# Side-chain replacements in a nanobody against an alpha/beta hydrolase

A surface that mixes hydrophobic side chains, exposed backbone and charge is an awkward one to bind. Covering the hydrophobic parts also strips water from their polar neighbours, which then need new partners. The target here, an alpha/beta hydrolase from Gammaproteobacteria (possibly one domain of the protein), offers such a surface, and the binder is a 116-residue nanobody. All structures and outcomes below are computed predictions, and none has been tested at the bench.

Target sequence: MEQFLSHLRLQRFALFGHSMGGSIAIEAAGLLGERVTTLLVSEPNLFAGGGEYSRRIAAQSETAFVADGYAGAAGGGALAVGGLFTKLRPWAVWRAASSLIRGSDTPWFTQLCQLRCQKMLIVGERSLPYADSDLVQAQGIPVGIVPHAGHSMAWENPQGLAQLIASHS

Starting nanobody: EVKLVESGGGLVQPGGSLRLSCAASGSLLGLKSIGWYRQTPGKQRDLVADIRKTGSTRYGDSVKGRFTISRDNTKNTVYLQMNSLKPEDTAVYYCYGFDSSNLLYWGQGTQVTVSS

Predicted starting complex, target first:
């Protein structure tokens, strides 16, 4: 992450992560500190245990997933930095999924709450009710809605997602 | 910041009618969507109905034909007319909406009880 950002010479930027990429973005915001002005996370994993997708990935060895499993995977996470979207590399996807299954010493929810940057949780309208949104709103973190979309919001309403990210970055 | 305040809940007999109101602290024209979810004990909230700024509506399958959502922009209030009420309609009804910035708001809920 840091080598990529140094190559782009980005000094202060918004960070967006979706799903597993949301957990990655939360950790990255902690490491990058004040360079991250705004963190937006859409339907991220905030607690250990992961979902069915993460379990299917983690059940493979890293070597097998990198060689074959990644090409067949659907619904992987996404990350955007300063308006640049990047597809996560296969080894990063496997390590993120494995980390979700194992968890971390500090839950991503707690890490999100401790960040000092501006923050938003993004939820698709069809994903409502969304239990984690109640938790983050109780901490004063706003929740933004992508209309006419569920978890696959970049496919279901790409314009709505983009407008939400742009207006709150 | 938008505040949503529900009213009109209560006890009603099966087959009866009830009208819920949701008053918004600002103009309804500032909301892209406003409506209701309901929650029975031990279950997740389910969509009951909502109405878009454009006037288009959505209804949950279990309430289609019995419930009607409407809006009064002069009173900044959305109404849910509930007819032919059944015991399974017993729930806490939450007003919800999101504004022109897509920020989500919930009301505190109003109890509807359908019982003999």
């Amino acid at each position: 992450m840091e080598q990529f950002l140094s190559h782009l010479r980005l000094q202060r930027f918004a960070l967006f992560g979706h799903s597993m990429g949301g957990s990655i973005a939360i950790e990255a915001a902690g490491l990058l500190g004040e360079r991250v002005t705004t963190l937006l996370v859409s339907e991220p994993n905030l607690f250990a245990g992961g979902g069915e997708y993460s379990r299917r990935i983690a059940a493979q060895s890293e070597t097998a997933f990198v060689a074959d499993g990644y090409a067949g995977a659907a619904g992987g996470g996404a990350l955007a930095v300063g308006g640049l979207f990047t597809k996560l590399r296969p080894w990063a996807v496997w390590r993120a999924a494995s980390s979700l299954i194992r968890g971390s010493d500090t839950p991503w929810f707690t890490q999100l709450c401790q960040l000092r940057c501006q923050k938003m949780l993004i939820v698709g309208e069809r994903s409502l009710p969304y239990a984690d949104s109640d938790l983050v709103q109780a901490q004063g973190i706003p929740v933004g809605i992508v209309p006419h979309a569920g978890h696959s919001m970049a496919w279901e309403n790409p314009q709505g997602l983009a407008q939400l990210i742009a207006s709150h970055s | 910041e938008v505040k949503l305040v529900e009213s009109g809940g209560g006890l009603v007999q099966p087959g009866g009618s009830l009208r819920l109101s949701c008053a918004a602290s600002g103009s309804l024209l500032g909301l892209k969507s406003i409506g209701w979810y309901r929650q029975t004990p031990g279950k997740q909230r389910d969509l009951v109905a909502d109405i878009r700024k454009t006037g288009s509506t959505r209804y949950g399958d279990s309430v289609k034909g019995r419930f009607t959502i409407s809006r009064d922009n002069t009173k900044n209030t959305v109404y849910l007319q509930m007819n032919s009420l059944k015991p399974e309609d017993t729930a806490v009804y939450y007003c919800y909406g999101f504004d022109s910035s897509n920020l989500l708001y919930w009301g505190q809920g109003t109890q509807v009880t359908v019982s003999s």

Residues are numbered sequentially along each chain, without an antibody numbering scheme. In the starting model, the nanobody's CDR3 loop lies along the target strand from Val143 to Val146, CDR2 faces the target's Glu125, and the framework meets the target's Leu128 and Pro129. Each variant is made from the parent, meaning the best design so far, and compared with it.

## Lys32 to Ala

The binder's Lys32, in CDR1, has no steady contact with the target. Shortening it to alanine leaves predicted affinity about level, so the parent stays. Ala32 makes no contact either. Elsewhere, a backbone hydrogen bond from the binder's Ser101 to the target's His168 disappears, at no evident cost.

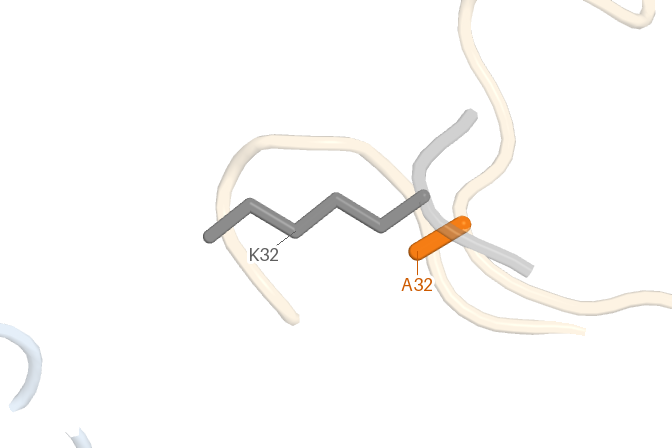
Lys32 to Ala, with the old side chain in gray and the new in orange; target residues, blue in these close-ups, are too distant to appear here. These views use one predicted model apiece and draw its polar contacts as dashes; a bond that most other predictions lack is treated as absent in the text.

## Arg52 to Met

In CDR2, Arg52 forms a salt bridge with the target's Glu125. Predicted affinity falls with methionine in its place, and the replacement is dropped. The variant has no reliable pose, but a likely cause is that methionine offers the carboxylate neither a charge nor a hydrogen bond donor.

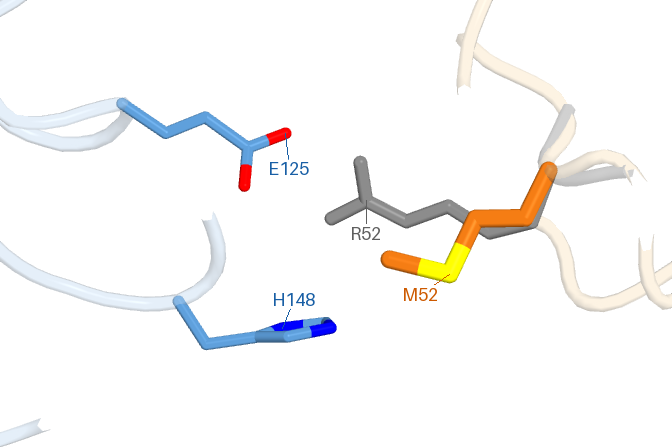
Arg52 to Met, overlaid on the parent's pose, with the target's Glu125 and His148.

## Leu104 to Val

Leu104 of CDR3 rests against the target's Leu128, Val143 and Ile145, while its backbone hydrogen-bonds to Gln137 and to the backbone of Val143. With valine, predicted affinity falls and the parent stands. The binding geometry becomes uncertain. Valine is shorter and branches next to the backbone, so it may fit this hydrophobic patch poorly.

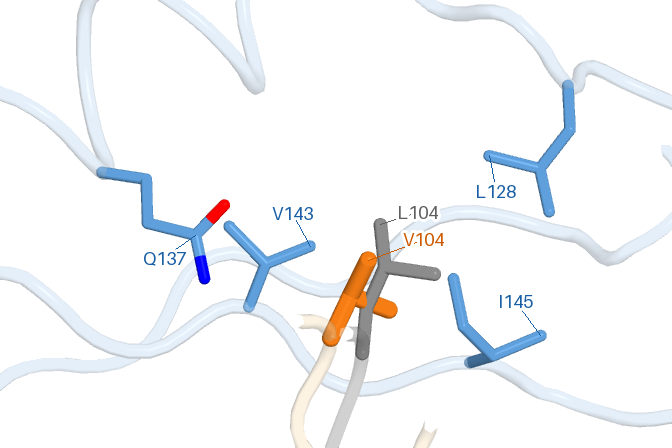
Leu104 to Val, beside the target's Leu128, Gln137, Val143 and Ile145.

## Asn102 to Asp

Asn102, also in CDR3, hydrogen-bonds to the backbone of the target's Ile145 through both its main chain and its side chain, and leans on Ile145 and Leu164. Aspartate brings a fall in predicted affinity and is not kept. No convincing complex emerges. The shape is nearly the same, which suggests that the trouble lies in losing the amide donor and bringing a charge against hydrophobic residues.

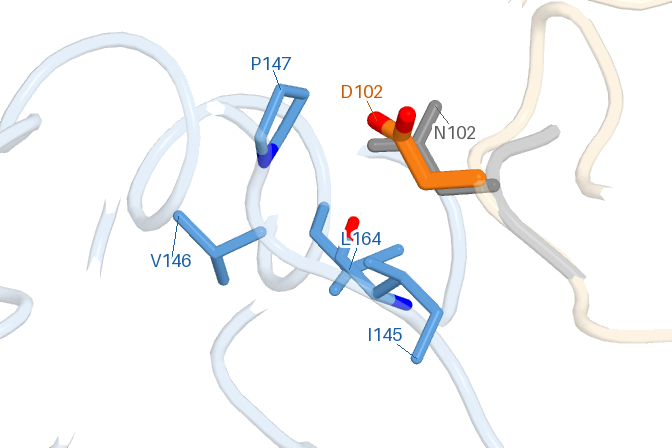
Asn102 to Asp, near the target's Ile145, Val146, Pro147 and Leu164.

## Asn102 to Gln

The same asparagine, bonded to the target's Ile145, now becomes glutamine, one methylene longer. Predicted affinity rises sharply, and this variant becomes the parent. Gln102 keeps both kinds of hydrogen bond to Ile145, still touches Leu164 and adds a bond to the backbone of Gly160. The extra reach seems to let a neutral amide bridge the target's strand and the neighbouring helix.

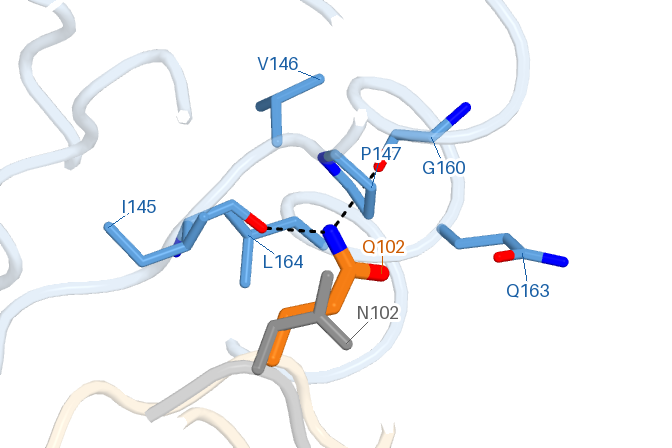
Asn102 to Gln, among the target's Ile145, Gly160, Gln163 and Leu164.

## Lys32 to Ser

In the new parent, the binder's Lys32 just grazes the target's Gln163. Serine makes little difference to predicted affinity and is not adopted. It has no lasting contact, so the lysine's glancing touch appears dispensable.

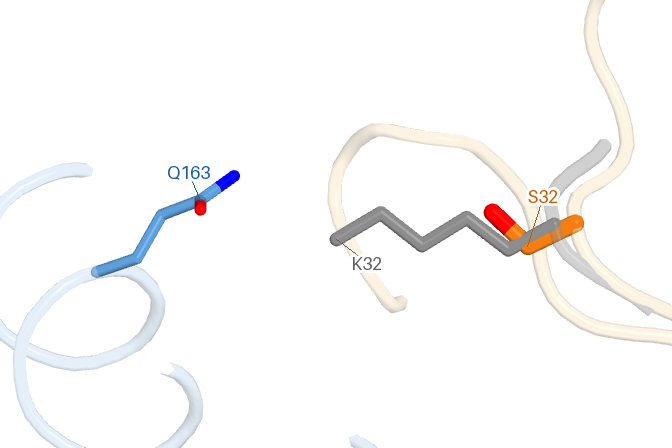
Lys32 to Ser, with the target's Gln163.

## Gln102 to Arg

Arginine replaces the binder's Gln102, which links the target's Ile145 and Gly160 backbones and lies on Leu164. Predicted affinity falls steeply, so glutamine remains. The variant cannot be placed with confidence. Arginine has donors to spare, but is probably too long and too costly to strip of water here. Neither charge has suited this position.

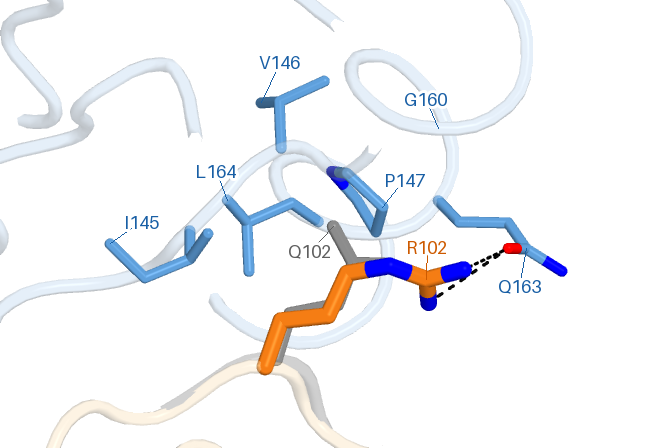
Gln102 to Arg, near the target's Ile145, Gly160 and Leu164.

## Lys32 to Gln and Phe98 to Asn

This variant changes both Lys32, which brushes the target's Gln163, and the CDR3 residue Phe98, which covers the target's Glu125, Ile145 and Pro147. The result is a large fall in predicted affinity, and neither replacement is kept. The pose is unresolved. Losing the aromatic surface is a plausible cause, given how tolerant position 32 has been, but the two changes are not tested separately.

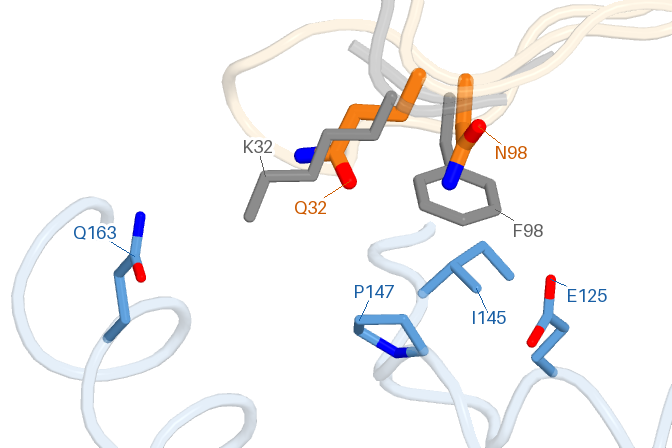
Lys32 to Gln and Phe98 to Asn, with the target's Glu125, Ile145, Pro147 and Gln163.

## Leu104 to Phe

The binder's Leu104 now sits on the target's Val143 and Ile145, with its backbone hydrogen bonds intact. When it becomes phenylalanine, predicted affinity falls a long way, and leucine is retained. No dependable pose is found. The rigid ring may crowd the backbone pairing. Taken with valine, this points to a patch that selects for shape as well as hydrophobicity.

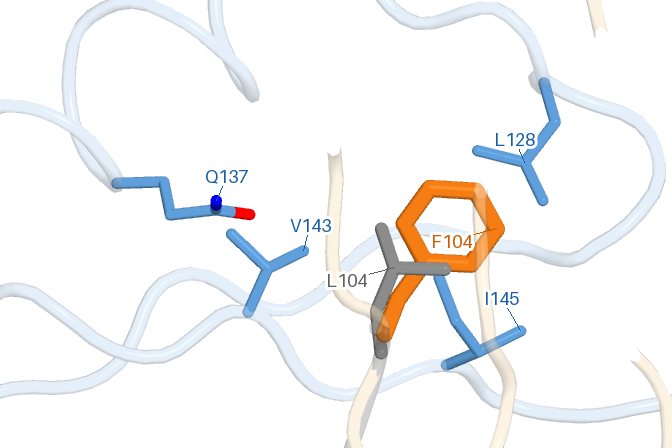
Leu104 to Phe, beside the target's Leu128, Gln137, Val143 and Ile145.

## Lys32 to Ala and Arg52 to Tyr

Alanine replaces the binder's Lys32, at the fringe near the target's Gln163, and tyrosine replaces Arg52, a salt-bridge partner of Glu125. Predicted affinity rises, and both replacements pass into the parent. Ala32 has no steady contact, while Tyr52 hydrogen-bonds to Glu125 and lies against both Glu125 and His148. Keeping a donor while adding a ring could explain the gain, especially as Ala32 alone was neutral in the starting design, but no variant isolates the tyrosine replacement.

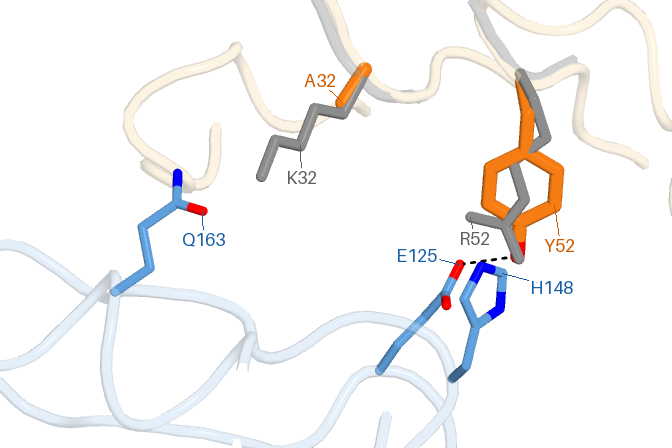
Lys32 to Ala and Arg52 to Tyr, with the target's Glu125, His148 and Gln163.

## Leu103 to Phe

Leu103 in CDR3 leans on the target's His168. Enlarging it to phenylalanine makes predicted affinity fall sharply, and the parent is unchanged. The ring nevertheless reaches Met120 and Pro142 as well as His168. These contacts do not explain the loss, and they show that touching more of the target is no guarantee of improvement.

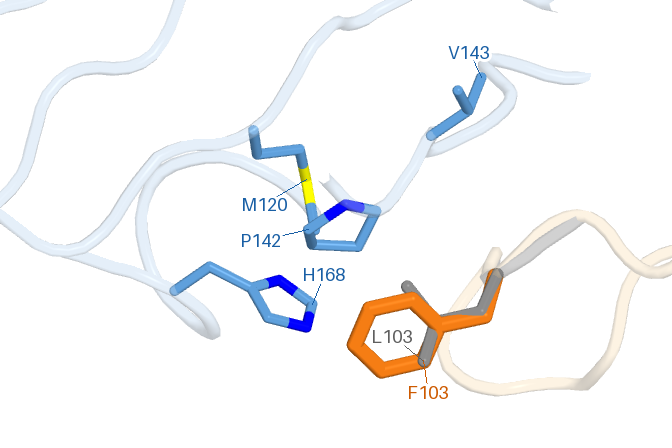
Leu103 to Phe, with the target's Met120, Pro142, Val143 and His168.

## Arg58 to Asp

Arg58, in CDR2, supplies the remaining salt bridge to the target's Glu125. On reversing its charge with aspartate, predicted affinity falls, so arginine stays. Asp58 has no stable contact with the target. The lost ion pair is the likely cost, perhaps compounded by another negative charge on the face that meets the glutamate.

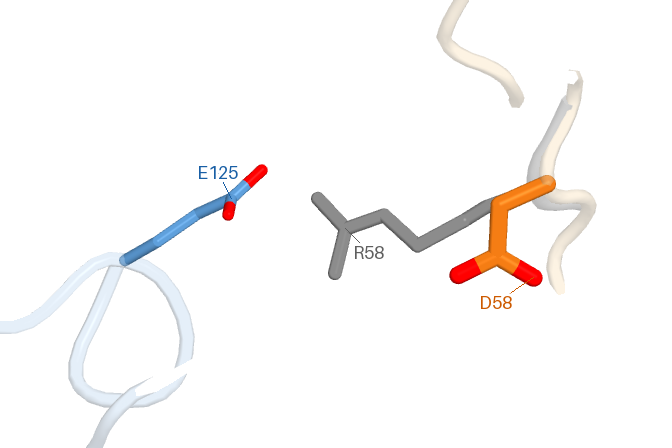
Arg58 to Asp, with the target's Glu125.

## Ser100 to Thr

Ser100 of CDR3 only skims the target's Gln163. With threonine, predicted affinity rises, making this variant the parent. Thr100 touches Gln163 just as lightly, so the contacts offer no explanation. Its branched side chain might steady the loop, though that is conjecture.

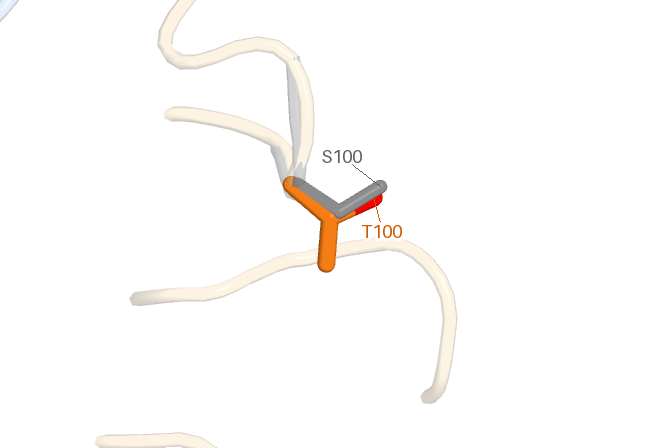
Ser100 to Thr, with no target residue near enough to be drawn.

## Ser101 to Thr

The binder's neighbouring Ser101 hydrogen-bonds through its backbone to the target's His168. Threonine here leaves predicted affinity essentially unchanged and is not carried forward. The bond persists, as might be expected of a main-chain contact. Elsewhere, the binder's Arg58 settles against Glu125, with no apparent benefit.

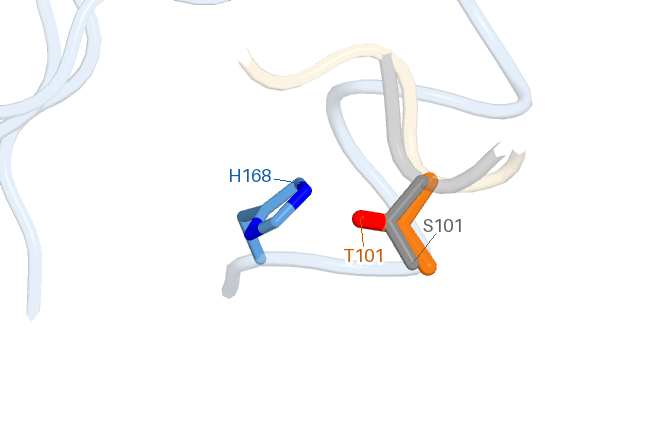
Ser101 to Thr, with the target's His168.

## Tyr52 to Phe

The binder's Tyr52 hydrogen-bonds to the target's Glu125 and lies against it and His148. Phenylalanine removes only the hydroxyl. Predicted affinity falls heavily, and tyrosine is kept. The variant lacks a trustworthy pose, but the series suggests a reason: arginine and tyrosine can donate a hydrogen bond to Glu125, whereas methionine and phenylalanine cannot.

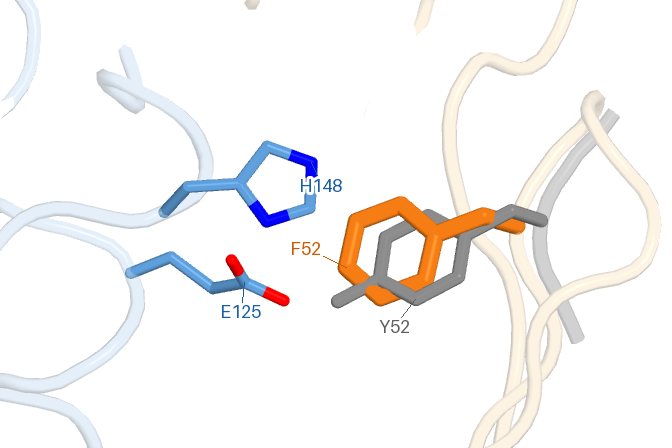
Tyr52 to Phe, with the target's Glu125 and His148.

## Asp50 to Ser

Asp50 in CDR2 holds a negative charge close to the target's Glu125. Predicted affinity holds steady when serine takes its place, so the parent keeps aspartate. Ser50 removes the like-charge pairing without forming a contact of its own. The repulsion may be minor, perhaps offset by the binder's Arg58.

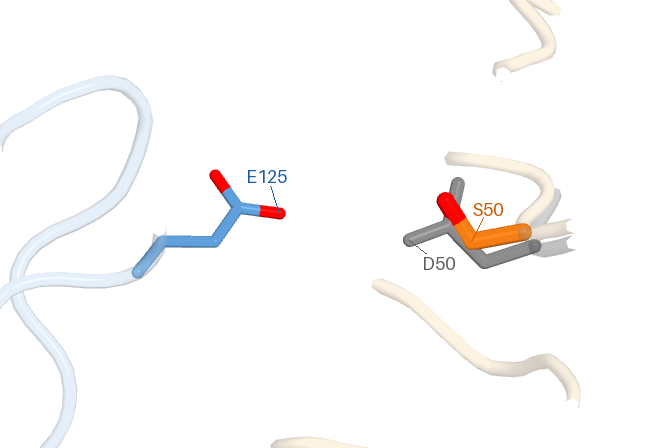
Asp50 to Ser, with the target's Glu125.

## Leu31 to Trp

Leu31 in CDR1 has no persistent contact with the target. Tryptophan brings a rise in predicted affinity and joins the parent. It makes no steady contact either, so the interface does not account for the gain. An indirect effect on the binder's loops is possible.

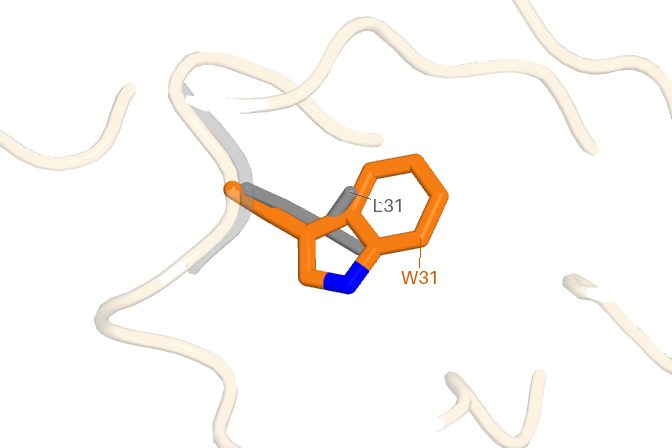
Leu31 to Trp, with no target residue within drawing range.

## The resulting design

The best design overall carries five replacements: Leu31 to Trp, Lys32 to Ala, Arg52 to Tyr, Ser100 to Thr and Asn102 to Gln. Its predicted affinity is far above that of the starting nanobody, and its interface is modelled with confidence.

Final nanobody: EVKLVESGGGLVQPGGSLRLSCAASGSLLGWASIGWYRQTPGKQRDLVADIYKTGSTRYGDSVKGRFTISRDNTKNTVYLQMNSLKPEDTAVYYCYGFDTSQLLYWGQGTQVTVSS

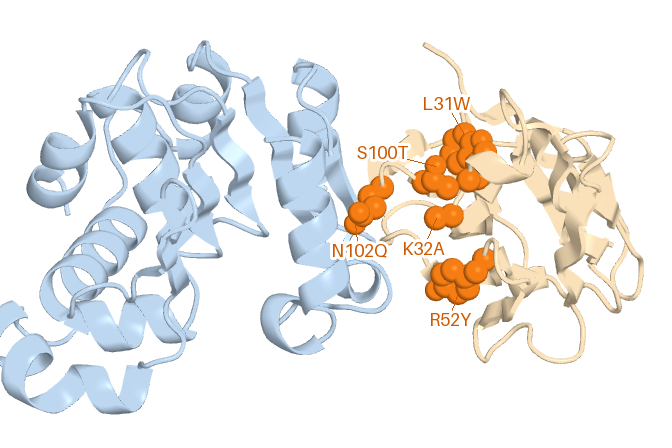
The whole complex, with the target in pale blue, the binder in pale orange and the side chains that differ from the start as orange spheres.

## What this target wants from a binder

Along the target's strand, the predictions favor backbone pairing from binder positions 102 and 104, supported by closely fitted side chains. Position 102 does best with glutamine, a neutral amide that in the final model reaches the backbones of the target's Ile145, Gly160 and Leu164. Leucine is preferred at 104, over the target's Val143 and Ile145, and at 103, against His168. The binder's Phe98 is worth keeping, though it was only changed as part of a pair. Framework residues Tyr37 and Arg45 meet the target's Leu128 and Pro129 but remain untested.

Around the target's Glu125, the predictions favor a hydrogen bond donor at binder position 52, tyrosine in the best design, and a positive charge from Arg58. Positions 32, 50 and 101 tolerate the small side chains tried, while Trp31 and Thr100 help for reasons the contacts leave open.

The changes predicted to weaken binding, and so to be avoided, are a nonpolar side chain at 52, an acid at 58, either charge at 102, phenylalanine at 103 or 104, and valine at 104.